Building a nanobody interface against an ArsR family regulator, one step at a time

The target is an ArsR family transcriptional regulator from Bacteroidota, and the sequence used may be only one domain of it. Proteins of this family bind DNA and switch genes on or off, often in response to metal ions. The binder is a nanobody of 125 residues, and both chains are numbered sequentially from their first residue. Nothing here has been tested in the laboratory: the structures and the effects of every mutation are computer predictions.

Target sequence: MELLEVIKSLSNETRLNILKWLKDPYAHFPKEELSEEALELGVCVSDIAKKAGMSVPTVSDYLKTMAVANILIATRRGQWTYYKRNEQLLQELAMHIKNVL

Starting nanobody: QVQLVESGGGSVQAGGSLRLSCAASGKTSSIYAMGWFRQAPGKEREGVAALARLSGITYYADSVKGRFTVSLDNAKNTVYLQMNSLKPEDTALYYCAATTTFTVRKLSPSEYDYWGQGTQVTVSA

In the starting model, the nanobody leans on a helix near the target's C-terminal end, with the target's Glu92 close to the middle of the contact. Three binder residues reach that acid: Tyr32 in the first CDR loop and Tyr59 in the second by hydrogen bonds, and Lys106 in the third by a salt bridge. Also in the second loop, Ser55 rests against the target's Met95, Ile57 covers Gln88 and Gln91, and the backbone of Thr58 hydrogen-bonds to Gln88. The third loop supplies the greasy part. Its Phe102 sits among the target's Leu3, Leu89, Glu92, Leu93 and His96, while Val104 packs on Leu89 and pairs through its backbone with Asn70. Next to it, the side chain of Arg105 hydrogen-bonds to the backbone of the target's Ala67 and Val68 and lies against Asn70.

The first step is Phe102Tyr, at the binder's main greasy contact with Leu3, Leu89, Leu93 and the neighbouring Glu92 and His96. The mutation keeps the ring and adds a hydroxyl group. It is predicted to be harmful, and the working design keeps Phe102. The model gives no reliable position for the tyrosine, so any explanation is loose; perhaps the added polar group sits poorly among so many leucines.

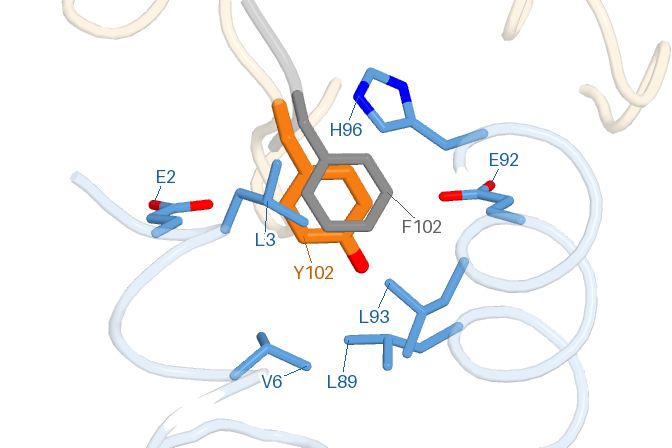
Phe102Tyr in close-up, with the old side chain in gray, the new one in orange and the target's Glu2, Leu3, Val6, Leu89, Glu92, Leu93 and His96 in blue. In every panel, a dashed line is a polar contact in that particular model; the description keeps to bonds found in a majority of the models.

The next step stays at this position with Phe102Asn, which replaces the aromatic ring with a short, polar amide. This mutation is expected to reduce affinity, so Phe102 remains. Again the new side chain has no dependable placement. The likely reason is that asparagine is too small and too polar to replace the greasy contact that phenylalanine makes with the target's leucines.

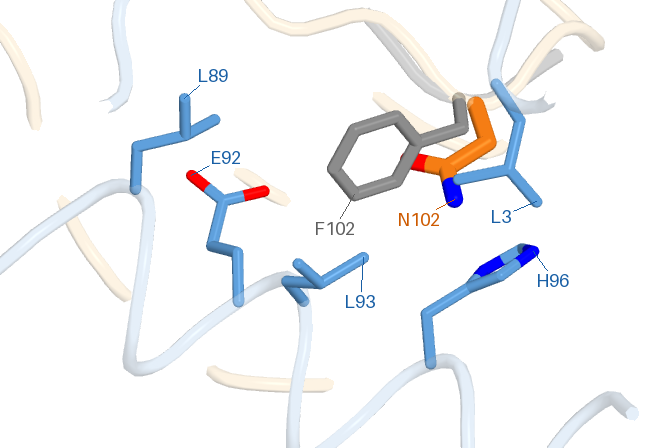
Phe102Asn laid onto the earlier design's pose, with the target's Leu3, Leu89, Glu92, Leu93 and His96.

Three mutations in the third loop now arrive together: Thr99Val, Phe102Trp and Val104Thr. Thr99 has no steady contact with the target, Phe102 holds the greasy patch, and Val104 packs on Leu89 while its backbone pairs with Asn70. Together they are predicted to be helpful, and the working design takes on all three. Trp102 covers the same five target residues as the phenylalanine did. Thr104 keeps the backbone bond to Asn70, and its side chain now hydrogen-bonds to the backbone of the target's Met1 and packs on Met1 and Val6. Elsewhere, Ser55 gains a hydrogen bond to Glu92, Ile57 packs on Glu92, and Arg105 adds a hydrogen bond to Asn70. Threonine's polar hydroxyl may explain part of the gain, but the step can't divide the credit.

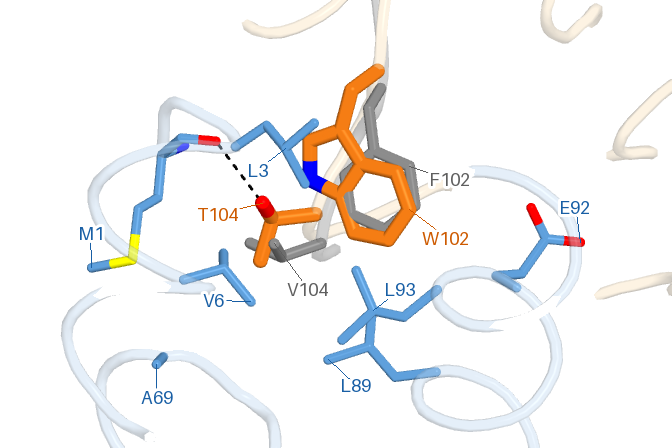
Phe102Trp and Val104Thr, with the target's Met1, Leu3, Val6, Ala69, Leu89, Glu92 and Leu93.

Attention moves to the second loop, where Ala52 makes only slight contact with the target's Glu92. The mutation is Ala52Arg, which puts a long, positively charged side chain near a negative one. On charge alone it looks reasonable, yet it is predicted to be strongly harmful, and Ala52 stays. The arginine has no trustworthy position in the model. Its size is the likelier problem, since a long side chain needs room that this spot may not offer.

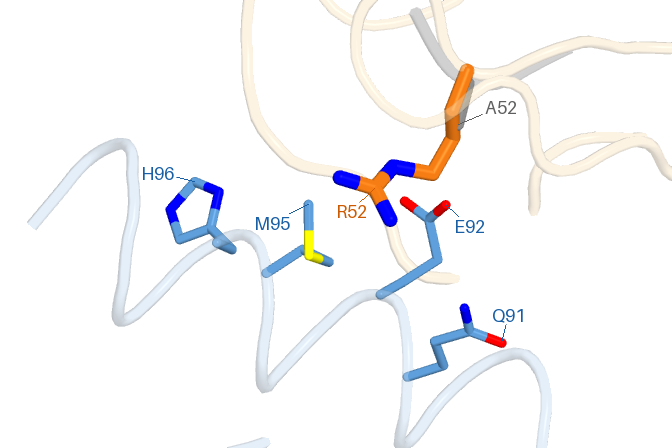
Ala52Arg laid onto the earlier design's pose, with the target's Gln91, Glu92, Met95 and His96.

The same alanine is changed again, this time by Ala52Ser, which adds little more than a hydroxyl group beside Glu92. This mutation is expected to enhance affinity by a large margin, and Ser52 joins the working design. The new side chain hydrogen-bonds to Glu92. Nearby, Leu54 now packs on the target's Met95, His96 and Val100, although Ile57 loses its contact with Glu92. A small polar group probably suits this place because it can satisfy the acid without taking up much space.

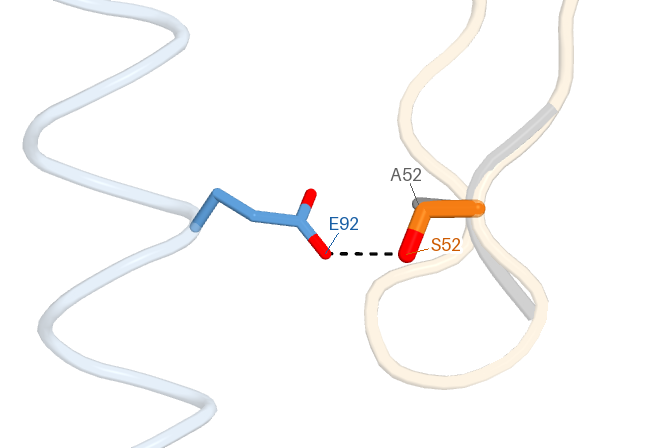
Ala52Ser beside the target's Glu92.

Next comes Glu111Gln, near the end of the third loop, where Glu111 only grazes the target's Met1. The mutation removes the negative charge and leaves the size almost unchanged. It is predicted to be harmful, so Glu111 stays. The glutamine grazes Met1 just as before, and Lys106 even forms a salt bridge with Glu92 in this model. The contacts therefore don't explain the loss.

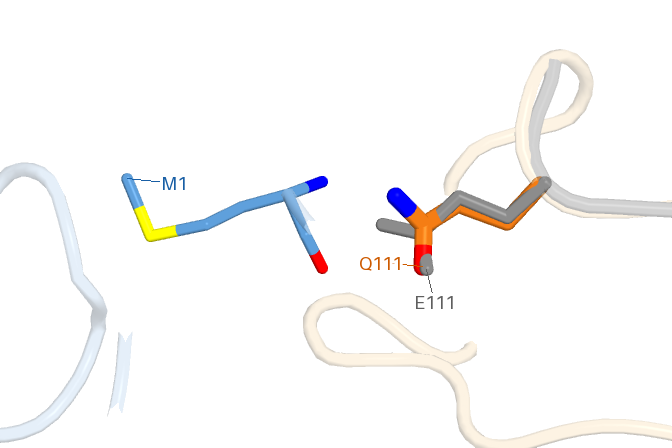
Glu111Gln near the target's Met1.

Ser52, with its hydrogen bond to Glu92, is the subject of the next step: Ser52Tyr. Tyrosine also carries a hydroxyl, but on a large aromatic ring. The mutation is expected to reduce affinity severely, and Ser52 is kept. No firm position emerges for the tyrosine. As with arginine at this position, bulk is the plausible fault.

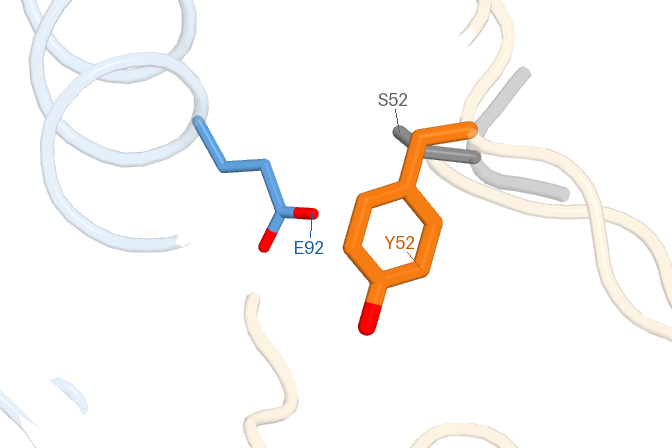
Ser52Tyr beside the target's Glu92.

Thr104Leu comes next. The threonine's side chain hydrogen-bonds to the backbone of Met1 and packs on Met1 and Val6, while its own backbone pairs with Asn70; leucine offers more grease but no polar group. Alone, this mutation is predicted to be strongly harmful, and the working design retains Thr104. The leucine keeps the backbone bond to Asn70 and packs on the target's Ala69, Asn70 and Leu89, but every contact with Met1 and Val6 is gone. Losing the side chain's hydrogen bond is the probable cost, one that extra greasy contact doesn't repay.

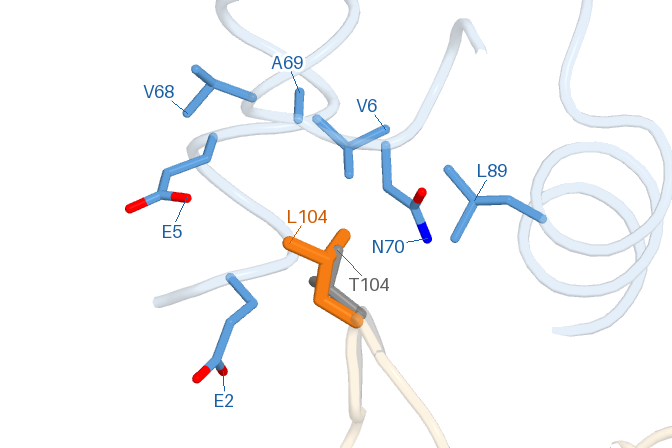
Thr104Leu, with the target's Glu2, Glu5, Val6, Val68, Ala69, Asn70 and Leu89.

A triple step follows: Leu54Ser, Thr58Ser and Arg105Ile. Leu54 packs on Met95, His96 and Val100, Thr58 pairs through its backbone with Gln88, and Arg105 hydrogen-bonds to the backbone of Ala67 and Val68 as well as to Asn70. The combination is predicted to be strongly harmful, and none of it is carried forward. None of the three new side chains is placed with confidence. Isoleucine cannot make arginine's hydrogen bonds, which may contribute, but the blame can't be assigned to one mutation.

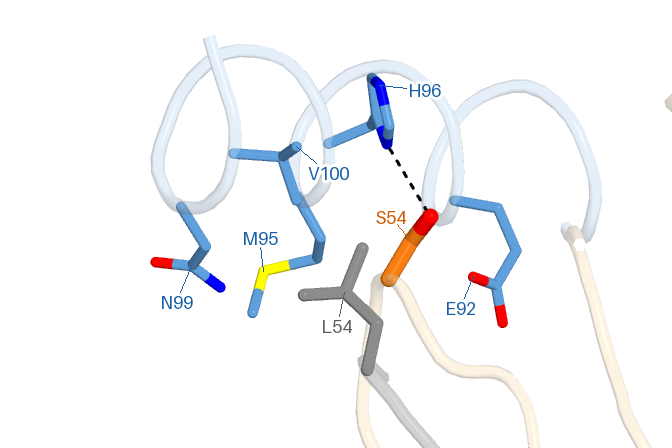
Leu54Ser, with the target's Glu92, Met95, His96, Asn99 and Val100.

Another trio is Ser55Asn, Ile57Leu and Thr104Leu. Ser55 hydrogen-bonds to Glu92 and packs on Met95, Ile57 covers Gln88 and Gln91, and Thr104 holds Met1, Val6 and Asn70. The set is expected to reduce affinity greatly, so the working design is unchanged. The model is unsure of all three new residues. Thr104Leu is already predicted to be harmful alone, which could account for much of the drop; the other two mutations remain unresolved.

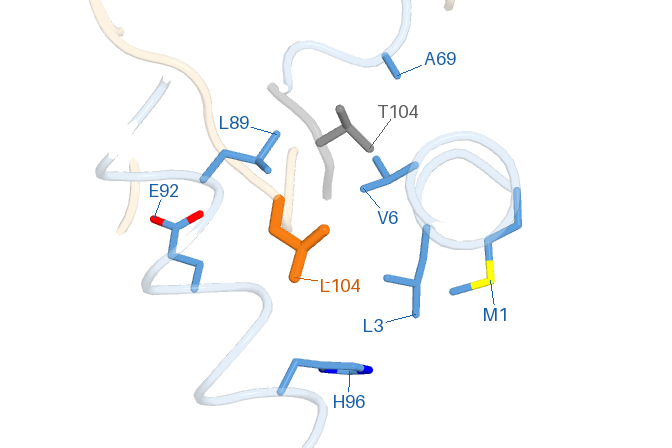
Thr104Leu from the triple mutant, with the target's Met1, Leu3, Val6, Ala69, Leu89, Glu92 and His96.

The following step combines Leu54Val, Thr58Leu and Pro109Val. Leu54 rests on Met95, His96 and Val100, Thr58 contributes its backbone bond to Gln88, and Pro109 has no steady contact with the target. Together these mutations are predicted to be helpful, and all three enter the working design. Val54 still packs on Val100, and its backbone now hydrogen-bonds to Asn99. Leu58 keeps the backbone bond to Gln88, while Ser55 and Ile57 both pack on Glu92. The shorter valine may let the loop sit closer to the helix, though the gain belongs to the group.

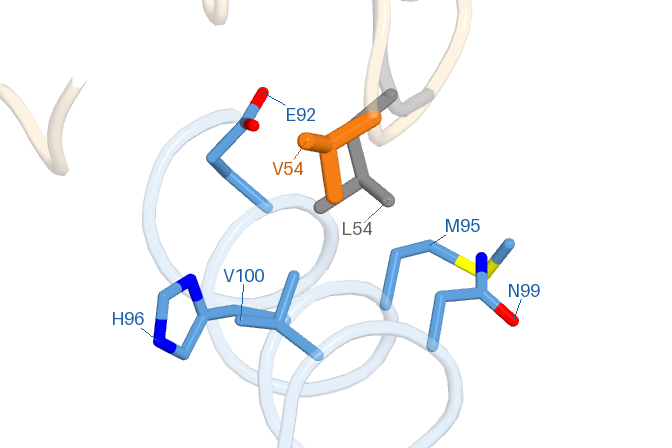
Leu54Val, with the target's Glu92, Met95, His96, Asn99 and Val100.

Now Ile57Leu, Leu58Val and Trp102Gly are tried at once. Ile57 packs on Gln88, Gln91 and Glu92, Leu58 bonds to Gln88 through its backbone, and Trp102 covers Leu3, Leu89, Glu92, Leu93 and His96. The trio is predicted to be strongly harmful and is set aside. None of the replacements has a reliable pose. Glycine has no side chain with which to fill tryptophan's place, a likely contributor, although the other two changes can't be cleared.

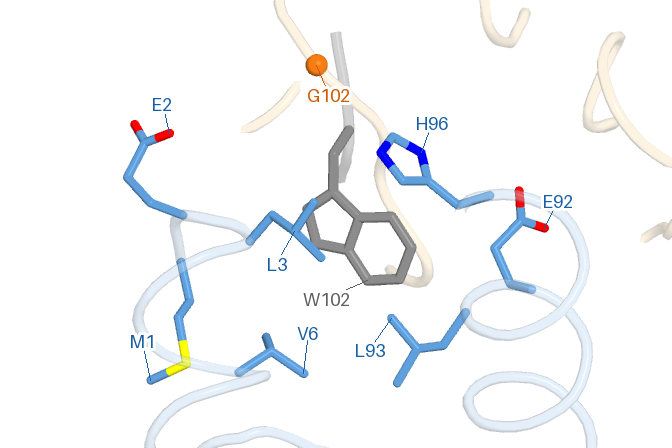
Trp102Gly laid onto the earlier design's pose, with the target's Met1, Glu2, Leu3, Val6, Glu92, Leu93 and His96.

Val54Leu, Thr104Val and Glu111Met form the next step. Val54 touches Asn99 and Val100, Thr104 holds Met1, Val6 and Asn70, and Glu111 brushes Met1. A large loss of affinity is expected from the combination, and the working design keeps all three original residues. The new side chains are not confidently placed. Valine is close to threonine in size but lacks its hydroxyl, so a lost hydrogen bond to Met1 may be part of the trouble.

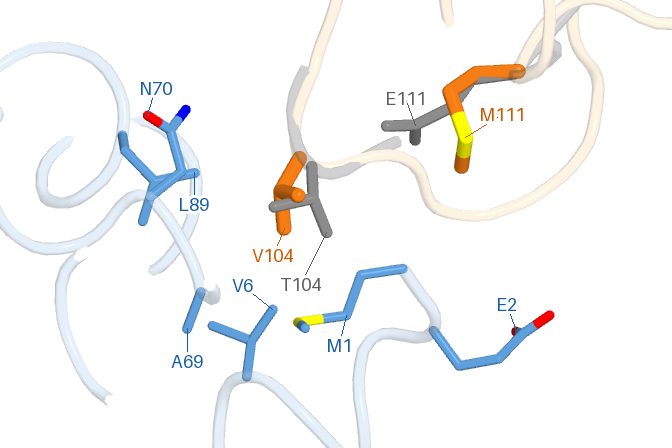
Thr104Val and Glu111Met laid onto the earlier design's pose, with the target's Met1, Glu2, Val6, Ala69, Asn70 and Leu89.

Val54 is then changed alone, by Val54Asp, swapping a small greasy side chain for a negatively charged one. This mutation is predicted to be strongly harmful, and Val54 stays. Asp54 keeps its neighbour's contacts with Asn99 and Val100 and even gains a hydrogen bond to His96, but it lies close to Glu92. Repulsion between the two acids is the likely reason. Tyr32 also loses its hydrogen bond to His96, and Ser55 its packing on Glu92.

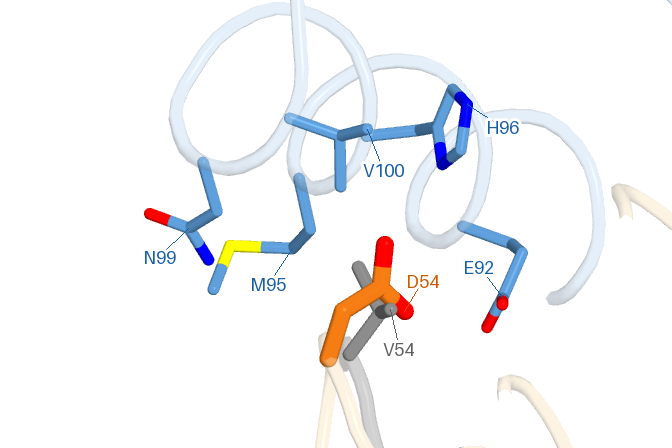
Val54Asp, with the target's Glu92, Met95, His96, Asn99 and Val100.

The next trio is Tyr32Phe, Trp102Phe and Glu111Ala. In the working design Tyr32 hydrogen-bonds to His96 and packs on it, Trp102 covers the greasy patch, and Glu111 barely reaches Met1. Their combined effect is predicted to be strongly harmful, and none is adopted. With no confident position for any of the new residues, the contacts can't say which change matters most.

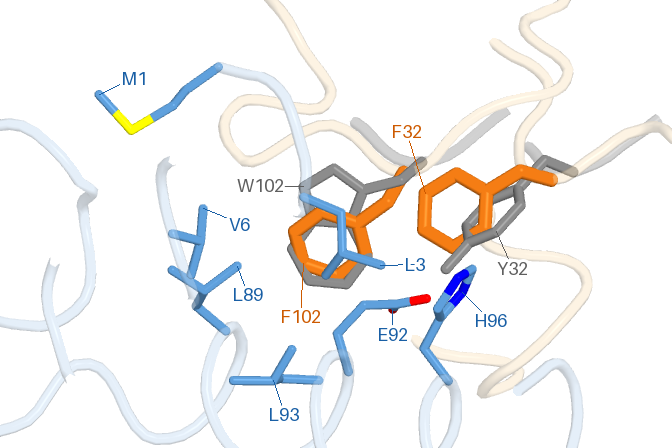
Trp102Phe and Tyr32Phe, with the target's Met1, Leu3, Val6, Leu89, Glu92, Leu93 and His96.

Trp102Phe returns in new company, with Ser52Ala and Val54Leu. Ser52 hydrogen-bonds to Glu92, Val54 meets Asn99 and Val100, and Trp102 spans its five target residues. This set too is expected to reduce affinity severely, and the working design stands. Phe102 still touches all five residues, so a lost contact there is not the explanation. Ala52, however, merely grazes Glu92, and the hydrogen bonds from Ser55 to Glu92 and from Tyr32 to His96 also disappear. Fewer polar links probably hurt, even though Lys106 gains a salt bridge with Glu92.

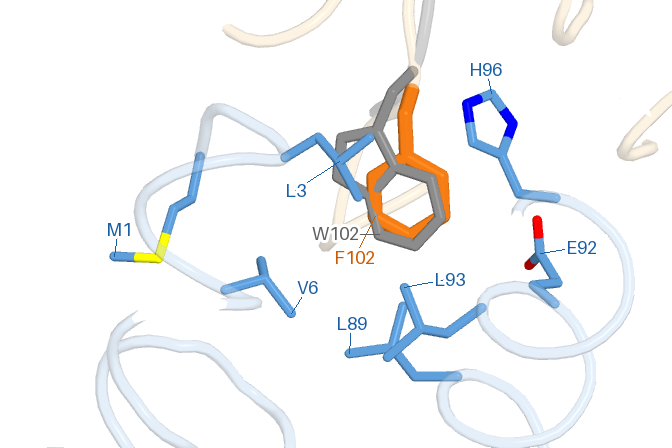
Trp102Phe, with the target's Met1, Leu3, Val6, Leu89, Glu92, Leu93 and His96.

Tyr32Gln, Ser55Arg and Arg105Ile come next as a group. Tyr32 contacts His96, Ser55 hydrogen-bonds to Glu92 and packs on Glu92 and Met95, and Arg105 grips Ala67, Val68 and Asn70. The group is predicted to be strongly harmful, leaving the working design as it was. None of the new side chains has a clear place. The loss of arginine's hydrogen bonds at position 105 is one plausible cause among several.

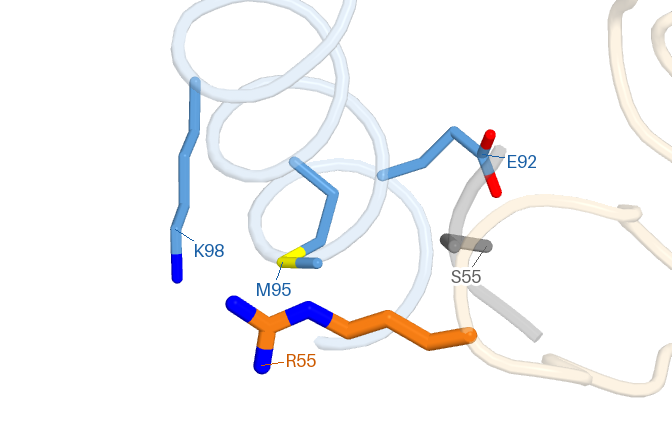
Ser55Arg laid onto the earlier design's pose, with the target's Glu92, Met95 and Lys98.

Tyr32 is next tested by itself with Tyr32Leu, which gives up both the aromatic ring and the hydroxyl that serve His96. This mutation is predicted to be harmless, with affinity about the same, and the working design keeps its tyrosine. Leu32 scarcely meets His96, and the backbone bond from Val54 to Asn99 is lost, as is Ile57's packing on Glu92. In return, Val54 packs on Met95 and Lys106 forms a salt bridge with Glu92. These gains may offset the losses.

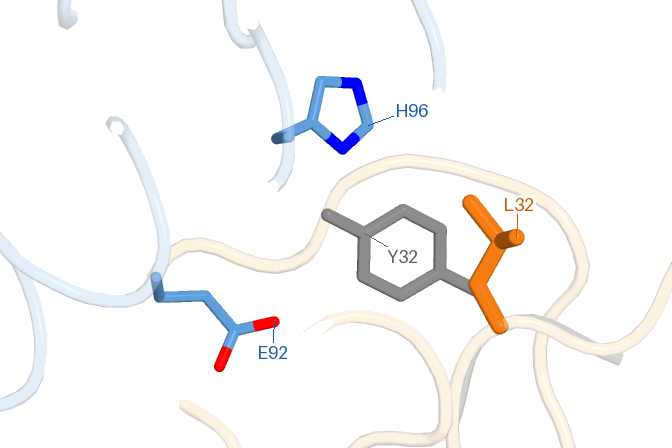
Tyr32Leu, with the target's Glu92 and His96.

Glu111Phe replaces the acid that skims Met1 with a large aromatic ring. The mutation is predicted to be harmful, and Glu111 remains. Phe111 makes no more of Met1 than the glutamate did, while Thr104 gains packing on Asn70. Nothing in the contacts accounts for the result.

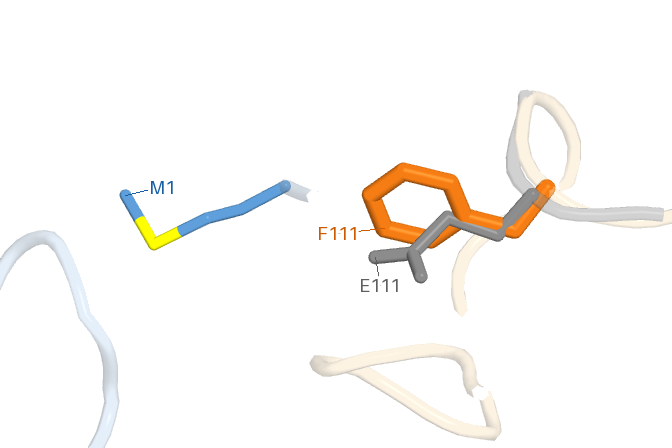
Glu111Phe near the target's Met1.

The best design overall is therefore the one that took shape with Leu54Val, Thr58Leu and Pro109Val, on top of Ala52Ser and the earlier trio Thr99Val, Phe102Trp and Val104Thr. Its affinity is predicted to be far better than that of the starting nanobody, and its modelled interface is confident.

Final nanobody: QVQLVESGGGSVQAGGSLRLSCAASGKTSSIYAMGWFRQAPGKEREGVAALSRVSGILYYADSVKGRFTVSLDNAKNTVYLQMNSLKPEDTALYYCAAVTTWTTRKLSVSEYDYWGQGTQVTVSA

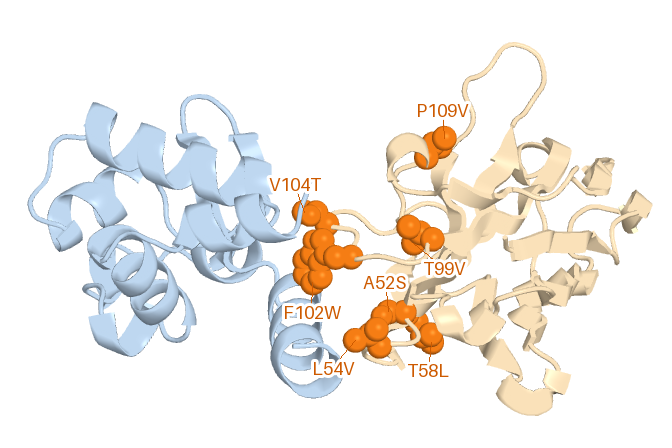
The whole final complex, with the target in pale blue, the binder in pale orange and the side chains that differ from the start as orange spheres.

What does this target want from a binder? The predictions favor a broad aromatic side chain at position 102, set against Leu3, Leu89, Leu93 and His96. Tyrosine and asparagine each look worse than phenylalanine there, and tryptophan appears in the better designs, though its advantage over phenylalanine is never isolated. Position 104 favors threonine, whose side chain can bond to the backbone of Met1; leucine alone is costly, and valine does badly only in company. Position 52 has the clearest lesson: a small hydroxyl beside Glu92 is favored over alanine, while arginine and tyrosine are both poor. Position 54 favors a modest greasy residue and should avoid an acid so close to Glu92; valine over leucine is likely but not proven separately. Arg105 seems worth keeping for its hydrogen bonds to Ala67, Val68 and Asn70, as both sets that replace it fare badly, though neither tests it alone. Ser55 and Ile57 likewise do poorly only in grouped changes. Tyr32 tolerates leucine, so it is a freer position, and Glu111 is best left alone for reasons the contacts don't show. Overall, the predictions favor greasy bulk against the leucines, small polar groups around Glu92, and no added negative charge near that acid.